User: Which surface does this 70-residue minibinder cover on its target, the phosphatidylglycerol/phosphatidylinositol transfer protein of Anaeramoeba flamelloides?

Target: MLKLLIVLLLVSTIYCKSWELCSSSEKDILTVKTVSIVPEPIQKGKNVTITFDGTLSEAIKDPANIHLEVYMSGIKIFTKDMDMCTAQNDVPCPISAGEHKLSQSFEVPAFVPTGEFTGKIVATNYDKKEVICIKFDEKIQG

Starting binder: SEEEIKMLKAGIKTRKIMIKKVLRAIERIENEPKAKGESDDYSEEEMRLRILLVQLAAELAALQLQLALQ

The two are predicted to dock like this:
């Protein structure tokens, strides 16, 4: 039992989350239960998929935006804006209030160096109200 | 030694010049007019320049640290 508990604790520290909510997140439309990032570590030249499991307090309506910023050593190296309502092709707006598992994929260019990257993902609704804001610290390998 | 210091100072000067050139290149890209509806996403060219800037900044910092330790 003690050895199993030690292994579970070690596994928990290995899975220490690489993301946190932004300071603005107290009134966010999406209350997040879990965030998954697949694959970890992120692989250059391949897609990374981010899945949010949580509860929407109100519907997401067109036009809605996803904004991504990525930094390396404090320098912004990438920015991208995406239409949230068309980003998944299979998730038409309006997305009703309630429980949802929402996914977004991003392509990682093959020319990026390996290393540690930080960034921010901000989703906003049609009325510019914040849906979710997370900061992340991820490794890219290849 | 005085030769090591001279080489470090030359390397620092070179990296500062290269950084200025990269910053000007980024500025030119960002100052290009965008068609209505065109996104503000970074192009591959701008992304490559910004990655080079990271590499040059790291090299400059390393040289400055080496000089400070002399």
């Amino acid at each position: 039992m003690l050895k199993l508990l030690i292994v579970l604790l070690l596994v928990s520290t290995i899975y220490c989350k690489s993301w946190e909510l932004c300071s603005s997140s107290e009134k966010d439309i999406l209350t997040v239960k879990t965030v998954s990032i697949v694959p970890e570590p992120i692989q250059k030249g391949k897609n990374v998929t981010i899945t949010f499991d949580g509860t929407l307090s109100e519907a997401i309506k067109d036009p809605a935006n996803i904004h991504l910023e990525v930094y390396m050593s404090g320098i912004k190296i990438f920015t991208k804006d995406m239409d949230m309502c068309t980003a998944q092709n299979d998730v038409p707006c309006p997305i009703s209030a309630g429980e949802h598992k929402l996914s977004q994929s991003f392509e990682v260019p093959a020319f990026v160096p390996t290393g540690e990257f930080t960034g921010k993902i901000v989703a906003t609704n049609y009325d510019k109200k914040e849906v979710i804001c997370i900061k992340f610290d991820e490794k890219i390998q290849g | 030694s005085e030769e090591e210091i001279k080489m470090l100072k030359a390397g620092i000067k070179t990296r500062k010049i290269m950084i200025k050139k990269v910053l000007r290149a980024i500025e030119r890209i960002e100052n290009e007019p965008k068609a209505k509806g065109e996104s503000d996403d970074y192009s591959e060219e701008e992304m490559r320049l910004r990655i080079l800037l990271v590499q040059l900044a790291a090299e400059l910092a390393a040289l400055q640290l080496q000089l400070a330790l002399q």

Advisor: It covers a largely hydrophobic patch formed by the target's strand residues Met72 and Ile75 through Asp81, together with a loop bearing Pro109, Phe111, Val112 and Pro113. The binder meets it with a loop and its second helix. All structures here, and all verdicts on whether binding improves, weakens or holds, are computed rather than measured. Each mutant is built on and compared with the reference, the best design so far.

User: What does Tyr42→Trp do in the binder's loop?

Advisor: Tyr42 lies against the target's Lys76, Ile77, Phe78 and Thr79, and its backbone hydrogen-bonds to that of Thr79. The mutant comes out far behind in the prediction. It has no reliable placement on the target, which suggests that the larger indole cannot fit where the tyrosine ring sits.

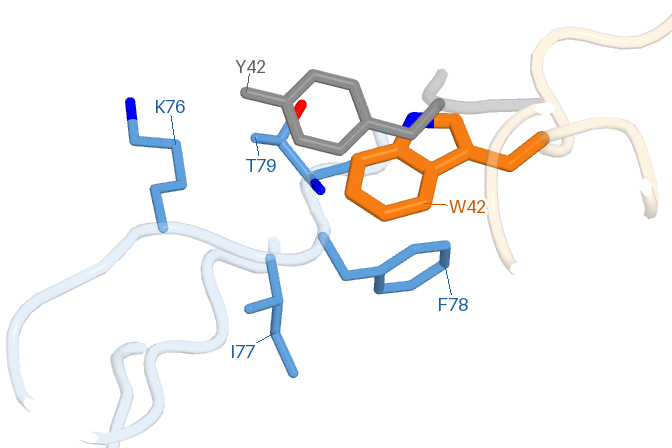
Tyr42→Trp, with the old side chain gray, the new one orange, and target residues Lys76, Ile77, Phe78 and Thr79 blue. These views use one predicted model apiece and draw its polar contacts as dashes; the text counts only contacts that most of the models share.

User: And Asp40→Tyr with Asp41→Glu, in the same loop?

Advisor: Asp40 only grazes the target's Thr79. Asp41 rests on target Lys80, forms a salt bridge with it, and hydrogen-bonds to the backbone of Asp81 despite their like charges. The prediction puts this pair far behind, with no dependable binding arrangement. Glutamate keeps the charge but may overreach those partners, though the tyrosine could also be responsible.

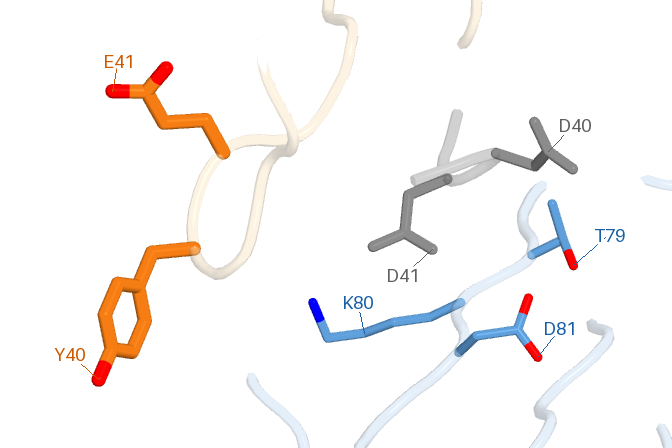
Asp40→Tyr and Asp41→Glu, laid onto the reference pose beside target Thr79, Lys80 and Asp81.

User: What about Asp40→Trp alone?

Advisor: The aspartate has just that glancing contact with target Thr79. This mutant comes out about level in the prediction, and the reference stays. Tryptophan brushes the target's Thr79 and Lys80, probably burying too little of its ring to matter.

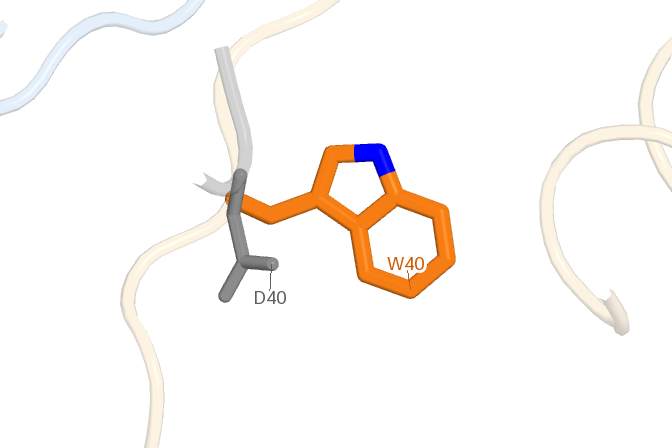
Asp40→Trp, with no target residue near enough to draw.

User: How does Gln64→Lys fare?

Advisor: Gln64, in the second helix, has no lasting contact with the target. The replacement comes out ahead in the prediction and becomes part of the reference. Lysine makes no lasting contact either, so the interface does not explain the gain.

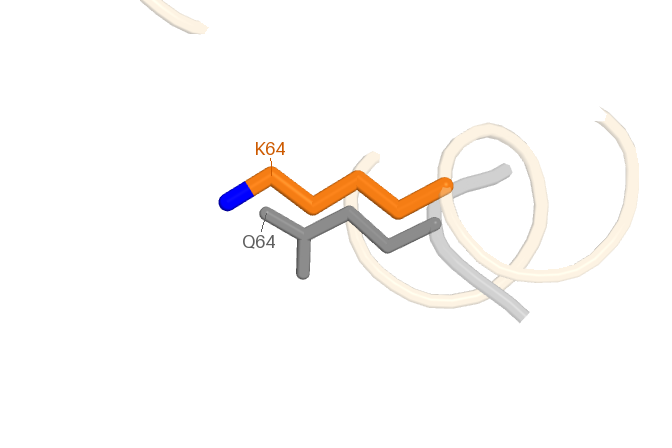
Gln64→Lys, with no target residue in drawing range.

User: What happens with Asp41→Leu and Arg50→Tyr?

Advisor: Asp41 engages the target's Lys80 and Asp81, while Arg50, in the second helix, lies on target Ile77 and hydrogen-bonds to the backbone of Lys76. Together the replacements fall far behind in the prediction, and the binder's position becomes uncertain. Leucine cannot supply aspartate's polar bonds, and tyrosine may not reproduce arginine's, but their separate costs are unknown.

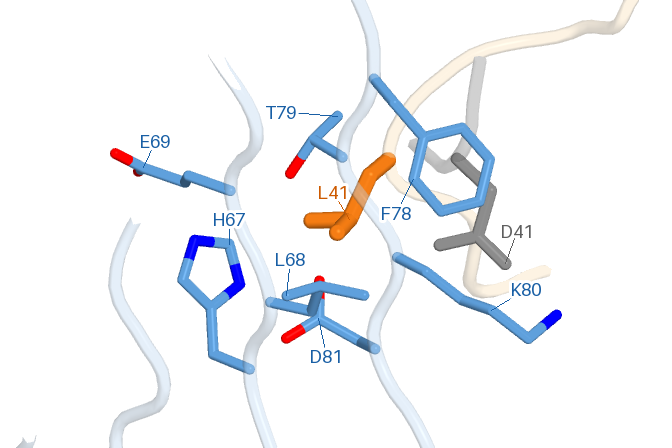
Asp41→Leu, laid onto the reference pose with target His67, Leu68, Glu69, Phe78, Thr79, Lys80 and Asp81.

User: And Glu44→Leu with Val54→Thr?

Advisor: Both sit in the second helix, Glu44 against the target's Phe111 and Val54 against its Met72 and Ile75. In the prediction, this mutant comes out behind. The new side chains keep the same partners. Threonine resembles valine in shape but brings a hydroxyl to a greasy surface, a plausible penalty that cannot be separated from the effect of the leucine.

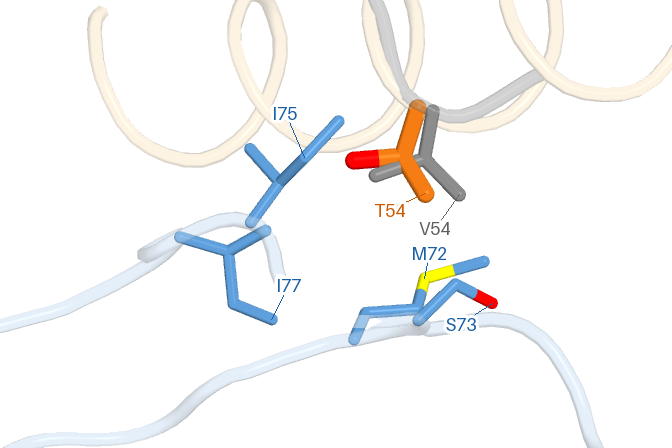
Val54→Thr beside target Met72, Ser73, Ile75 and Ile77.

User: What does Glu59→Gln do?

Advisor: Glu59 is a second-helix residue with no regular partner on the target. Removing its charge leaves the mutant behind in the prediction. Glutamine has no partner either, so the contacts offer no reason.

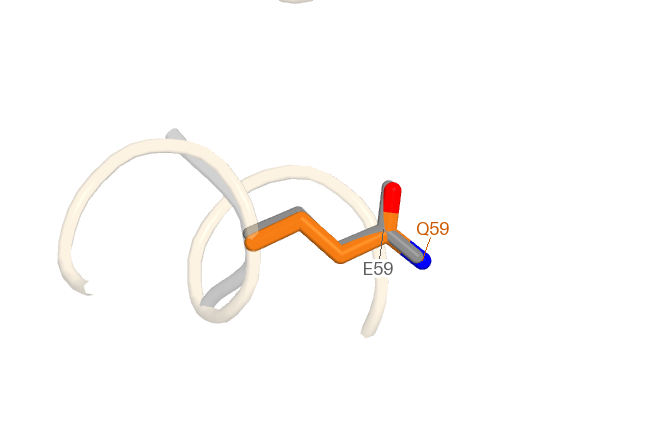
Glu59→Gln, with no target residue close enough to show.

User: How about Arg48→Ile with Val54→Leu?

Advisor: Arg48 leans on target Phe111 from the second helix, and Val54 covers target Met72 and Ile75. This combination comes out far behind in the prediction. No trustworthy complex emerges. Isoleucine may lack the reach to cover the aromatic ring, or leucine may sit awkwardly in valine's place.

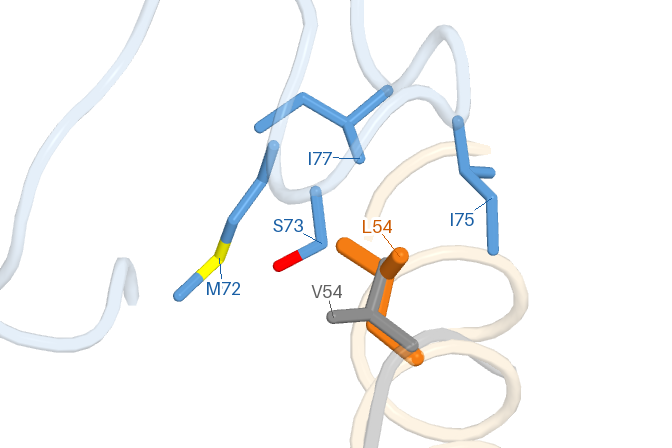
Val54→Leu, laid onto the reference pose near target Met72, Ser73, Ile75 and Ile77.

User: What about Met47→Leu?

Advisor: Met47 reaches from the second helix to the target's Ile77, Phe78, Pro109 and Phe111. The prediction places the mutant far behind. Leucine keeps these contacts except Pro109, while binder Ile51 loses target Ile77 and binder Leu53 loses target Ile75. Methionine's flexible, unbranched chain probably fits between the target's strand and loop, where a shorter, branched one may shift the helix.

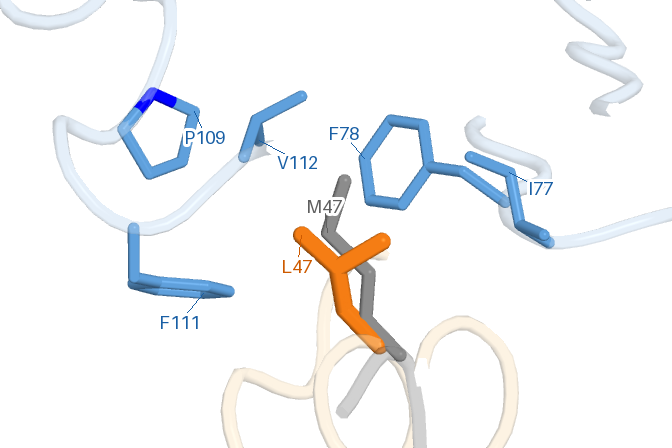
Met47→Leu among target Ile77, Phe78, Pro109, Phe111 and Val112.

User: And Arg50→Lys together with Leu53→Arg?

Advisor: Arg50 bonds to the target's Lys76 backbone and rests on Ile77, and Leu53, a helical turn along, touches target Ile75. The pair comes out behind in the prediction. Lys50 still meets Ile77 but lacks the hydrogen bond, Arg53 only skims Ile75, and binder Ile51 loses target Val112. Positive charge alone seems not to reproduce arginine's bonding, although the lost hydrophobic contacts could matter as much.

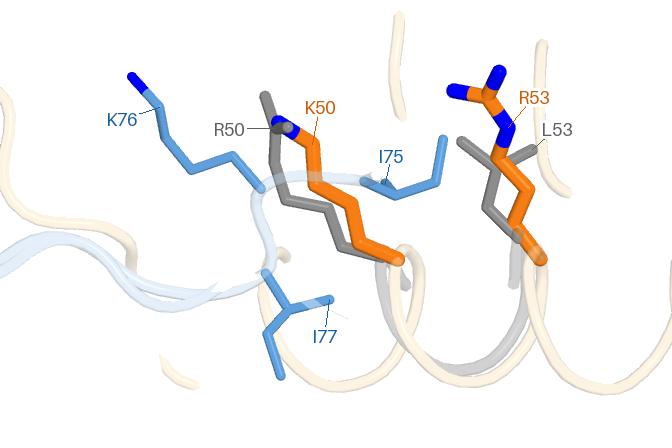
Arg50→Lys and Leu53→Arg beside target Ile75, Lys76 and Ile77.

User: What does Arg50→Val do by itself?

Advisor: It replaces the same side chain, which spans the target's Ile77 and Lys76 backbone. Here the mutant lands far behind in the prediction, without a settled position on the target. Valine is short, has no side-chain hydrogen-bond donor and suits helices less well, any of which could contribute.

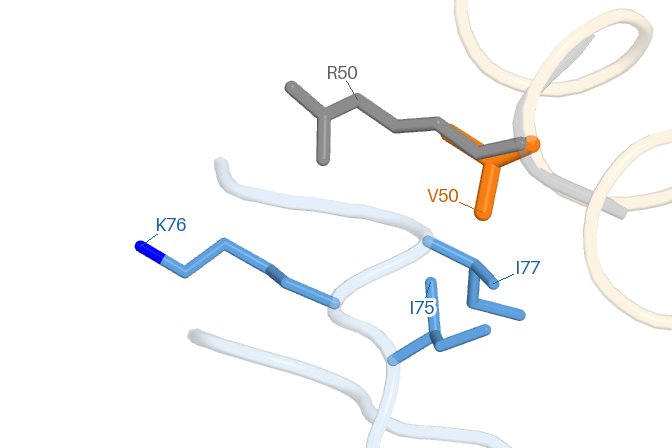
Arg50→Val, laid onto the reference pose by target Ile75, Lys76 and Ile77.

User: How do Met47→Phe and Ile51→Thr fare?

Advisor: Both original residues touch the target's Ile77 and Phe111. Met47 also reaches its Phe78 and Pro109, and Ile51 its Val112 and Pro113. In the prediction this mutant comes out far behind, and it cannot be placed with confidence. A rigid ring may crowd the middle of the patch, while threonine offers less hydrophobic surface. Either could be to blame.

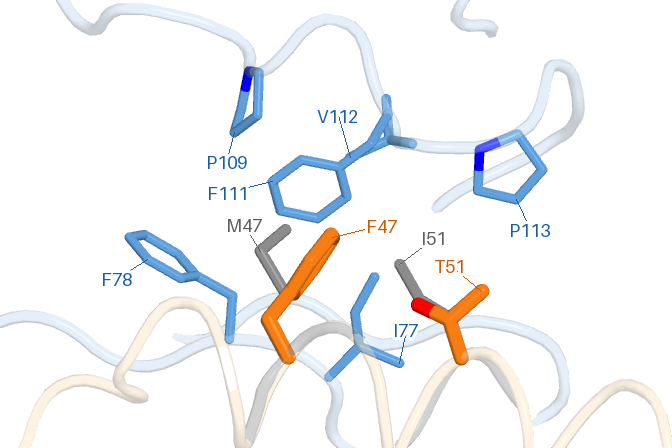
Met47→Phe and Ile51→Thr, laid onto the reference pose with target Ile77, Phe78, Pro109, Phe111, Val112 and Pro113.

User: What about Tyr42→Ser?

Advisor: Tyr42 stretches along the target strand from Lys76 to Thr79. Serine leaves the design far behind in the prediction, with no convincing docked structure. It could in principle keep the backbone hydrogen bond, so the missing ring is the likely cause. Taken with the tryptophan mutant, this suggests a need for a ring of a particular size.

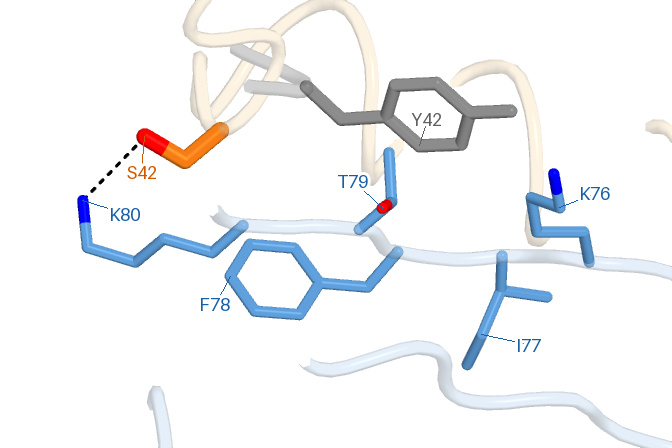
Tyr42→Ser beside target Lys76, Ile77, Phe78, Thr79 and Lys80.

User: And Leu52→Ala with Ala57→Lys?

Advisor: Neither of these second-helix residues touches the target consistently. The mutant comes out ahead in the prediction, so both replacements join Lys64 in the reference. Ala52 remains without a partner, and Lys57 just grazes target Ile75. So faint a contact explains little, and neither replacement can take the credit alone.

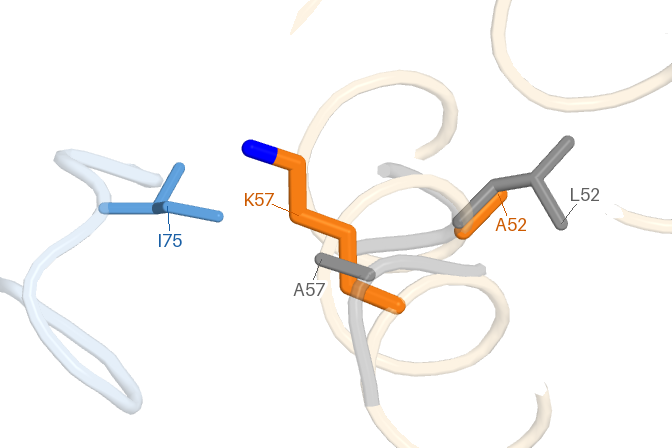
Leu52→Ala and Ala57→Lys, with target Ile75.

User: What happens with Pro33→Lys and Ala61→Lys?

Advisor: Pro33 in the first helix and Ala61 in the second both lack steady target contacts. The prediction puts this pair ahead, and both are carried into the reference. Neither lysine engages the target, but binder Met47 regains a contact with target Ile77 that had lapsed in the preceding reference. Removing a proline might steady the first helix and adjust the fit, though the pair leaves that unproven.

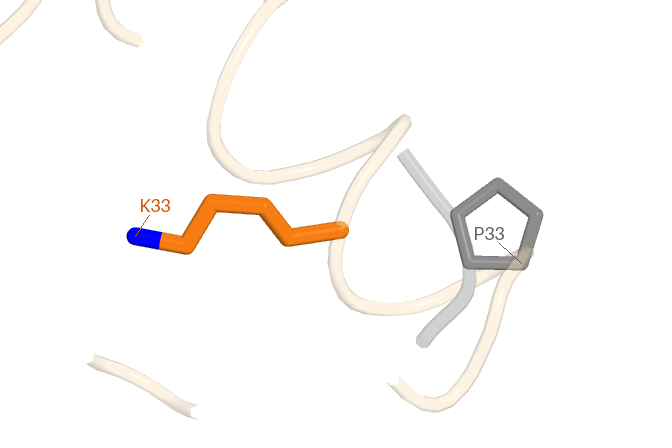
Pro33→Lys, with the old binder laid onto the new pose and no target residue near enough to draw.

User: How does Val54→Trp do?

Advisor: Val54 sits against the target's Met72 and Ile75. Tryptophan comes out behind in the prediction. It keeps both partners, reaches target Pro113 and hydrogen-bonds to target Ser73, yet binder Met47 loses Ile77. The bulky ring may nudge the helix, gaining contacts at the edge at the expense of the central fit.

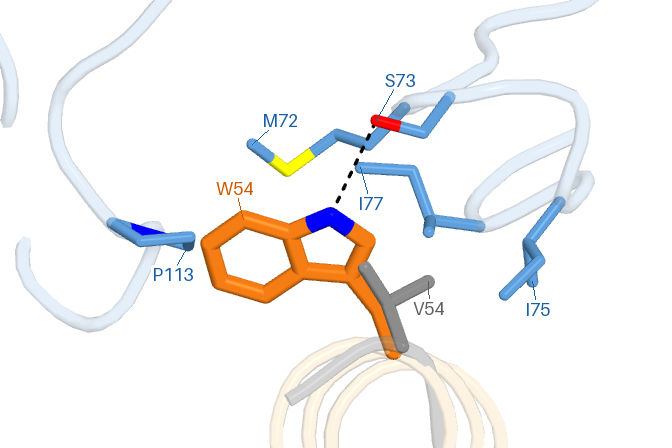
Val54→Trp among target Met72, Ser73, Ile75, Ile77 and Pro113.

User: What about Tyr42→His with Met47→Ile?

Advisor: In the reference, Tyr42 lies along target Lys76 to Thr79, and Met47 meets target Ile77, Phe78 and Phe111. The mutant ends up far behind in the prediction. His42 keeps the backbone pairing with Thr79 and adds a hydrogen bond to that backbone, but both new residues lose Ile77. The extra polar bond apparently cannot make up for poorer hydrophobic packing.

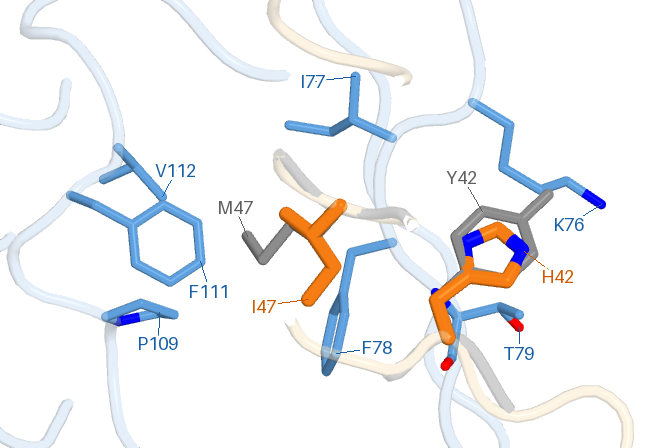
Tyr42→His and Met47→Ile with target Lys76, Ile77, Phe78, Thr79, Pro109, Phe111 and Val112.

User: Which design is best overall?

Advisor: The one carrying Pro33→Lys, Leu52→Ala, Ala57→Lys, Ala61→Lys and Gln64→Lys. It comes out far ahead of the starting binder in the prediction, with a confidently modelled interface.

Its sequence: SEEEIKMLKAGIKTRKIMIKKVLRAIERIENEKKAKGESDDYSEEEMRLRIALVQLKAELKALKLQLALQ

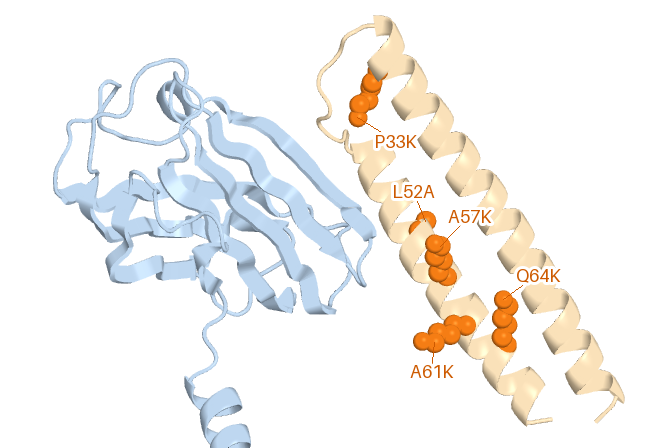
The whole final complex, with the target pale blue, the binder pale orange, and side chains that differ from the start as orange spheres.

User: So what does this target want from a binder?

Advisor: The predictions favor a closely fitted hydrophobic center. On the binder, that means tyrosine at 42 along the target strand, flexible methionine at 47 against target Ile77, Phe78 and Phe111, and compact valine at 54 against target Met72 and Ile75. They also favor arginine at 50, which reaches the target's Lys76 backbone. Binder Asp41 by target Lys80 and Asp81, and binder Glu44, Arg48 and Ile51 around target Phe111, look worth keeping, though they change only in paired mutants.

The predictions argue against resizing the ring at 42, branching the side chain at 47, shortening it at 50 or enlarging it at 54. The gains come from positions with little or no target contact, mostly through lysines. Yet Glu59→Gln also makes the binder more positive and falls behind, so charge alone is no dependable guide. What the predictions favor is preserving the central contacts while varying the helix positions outside them.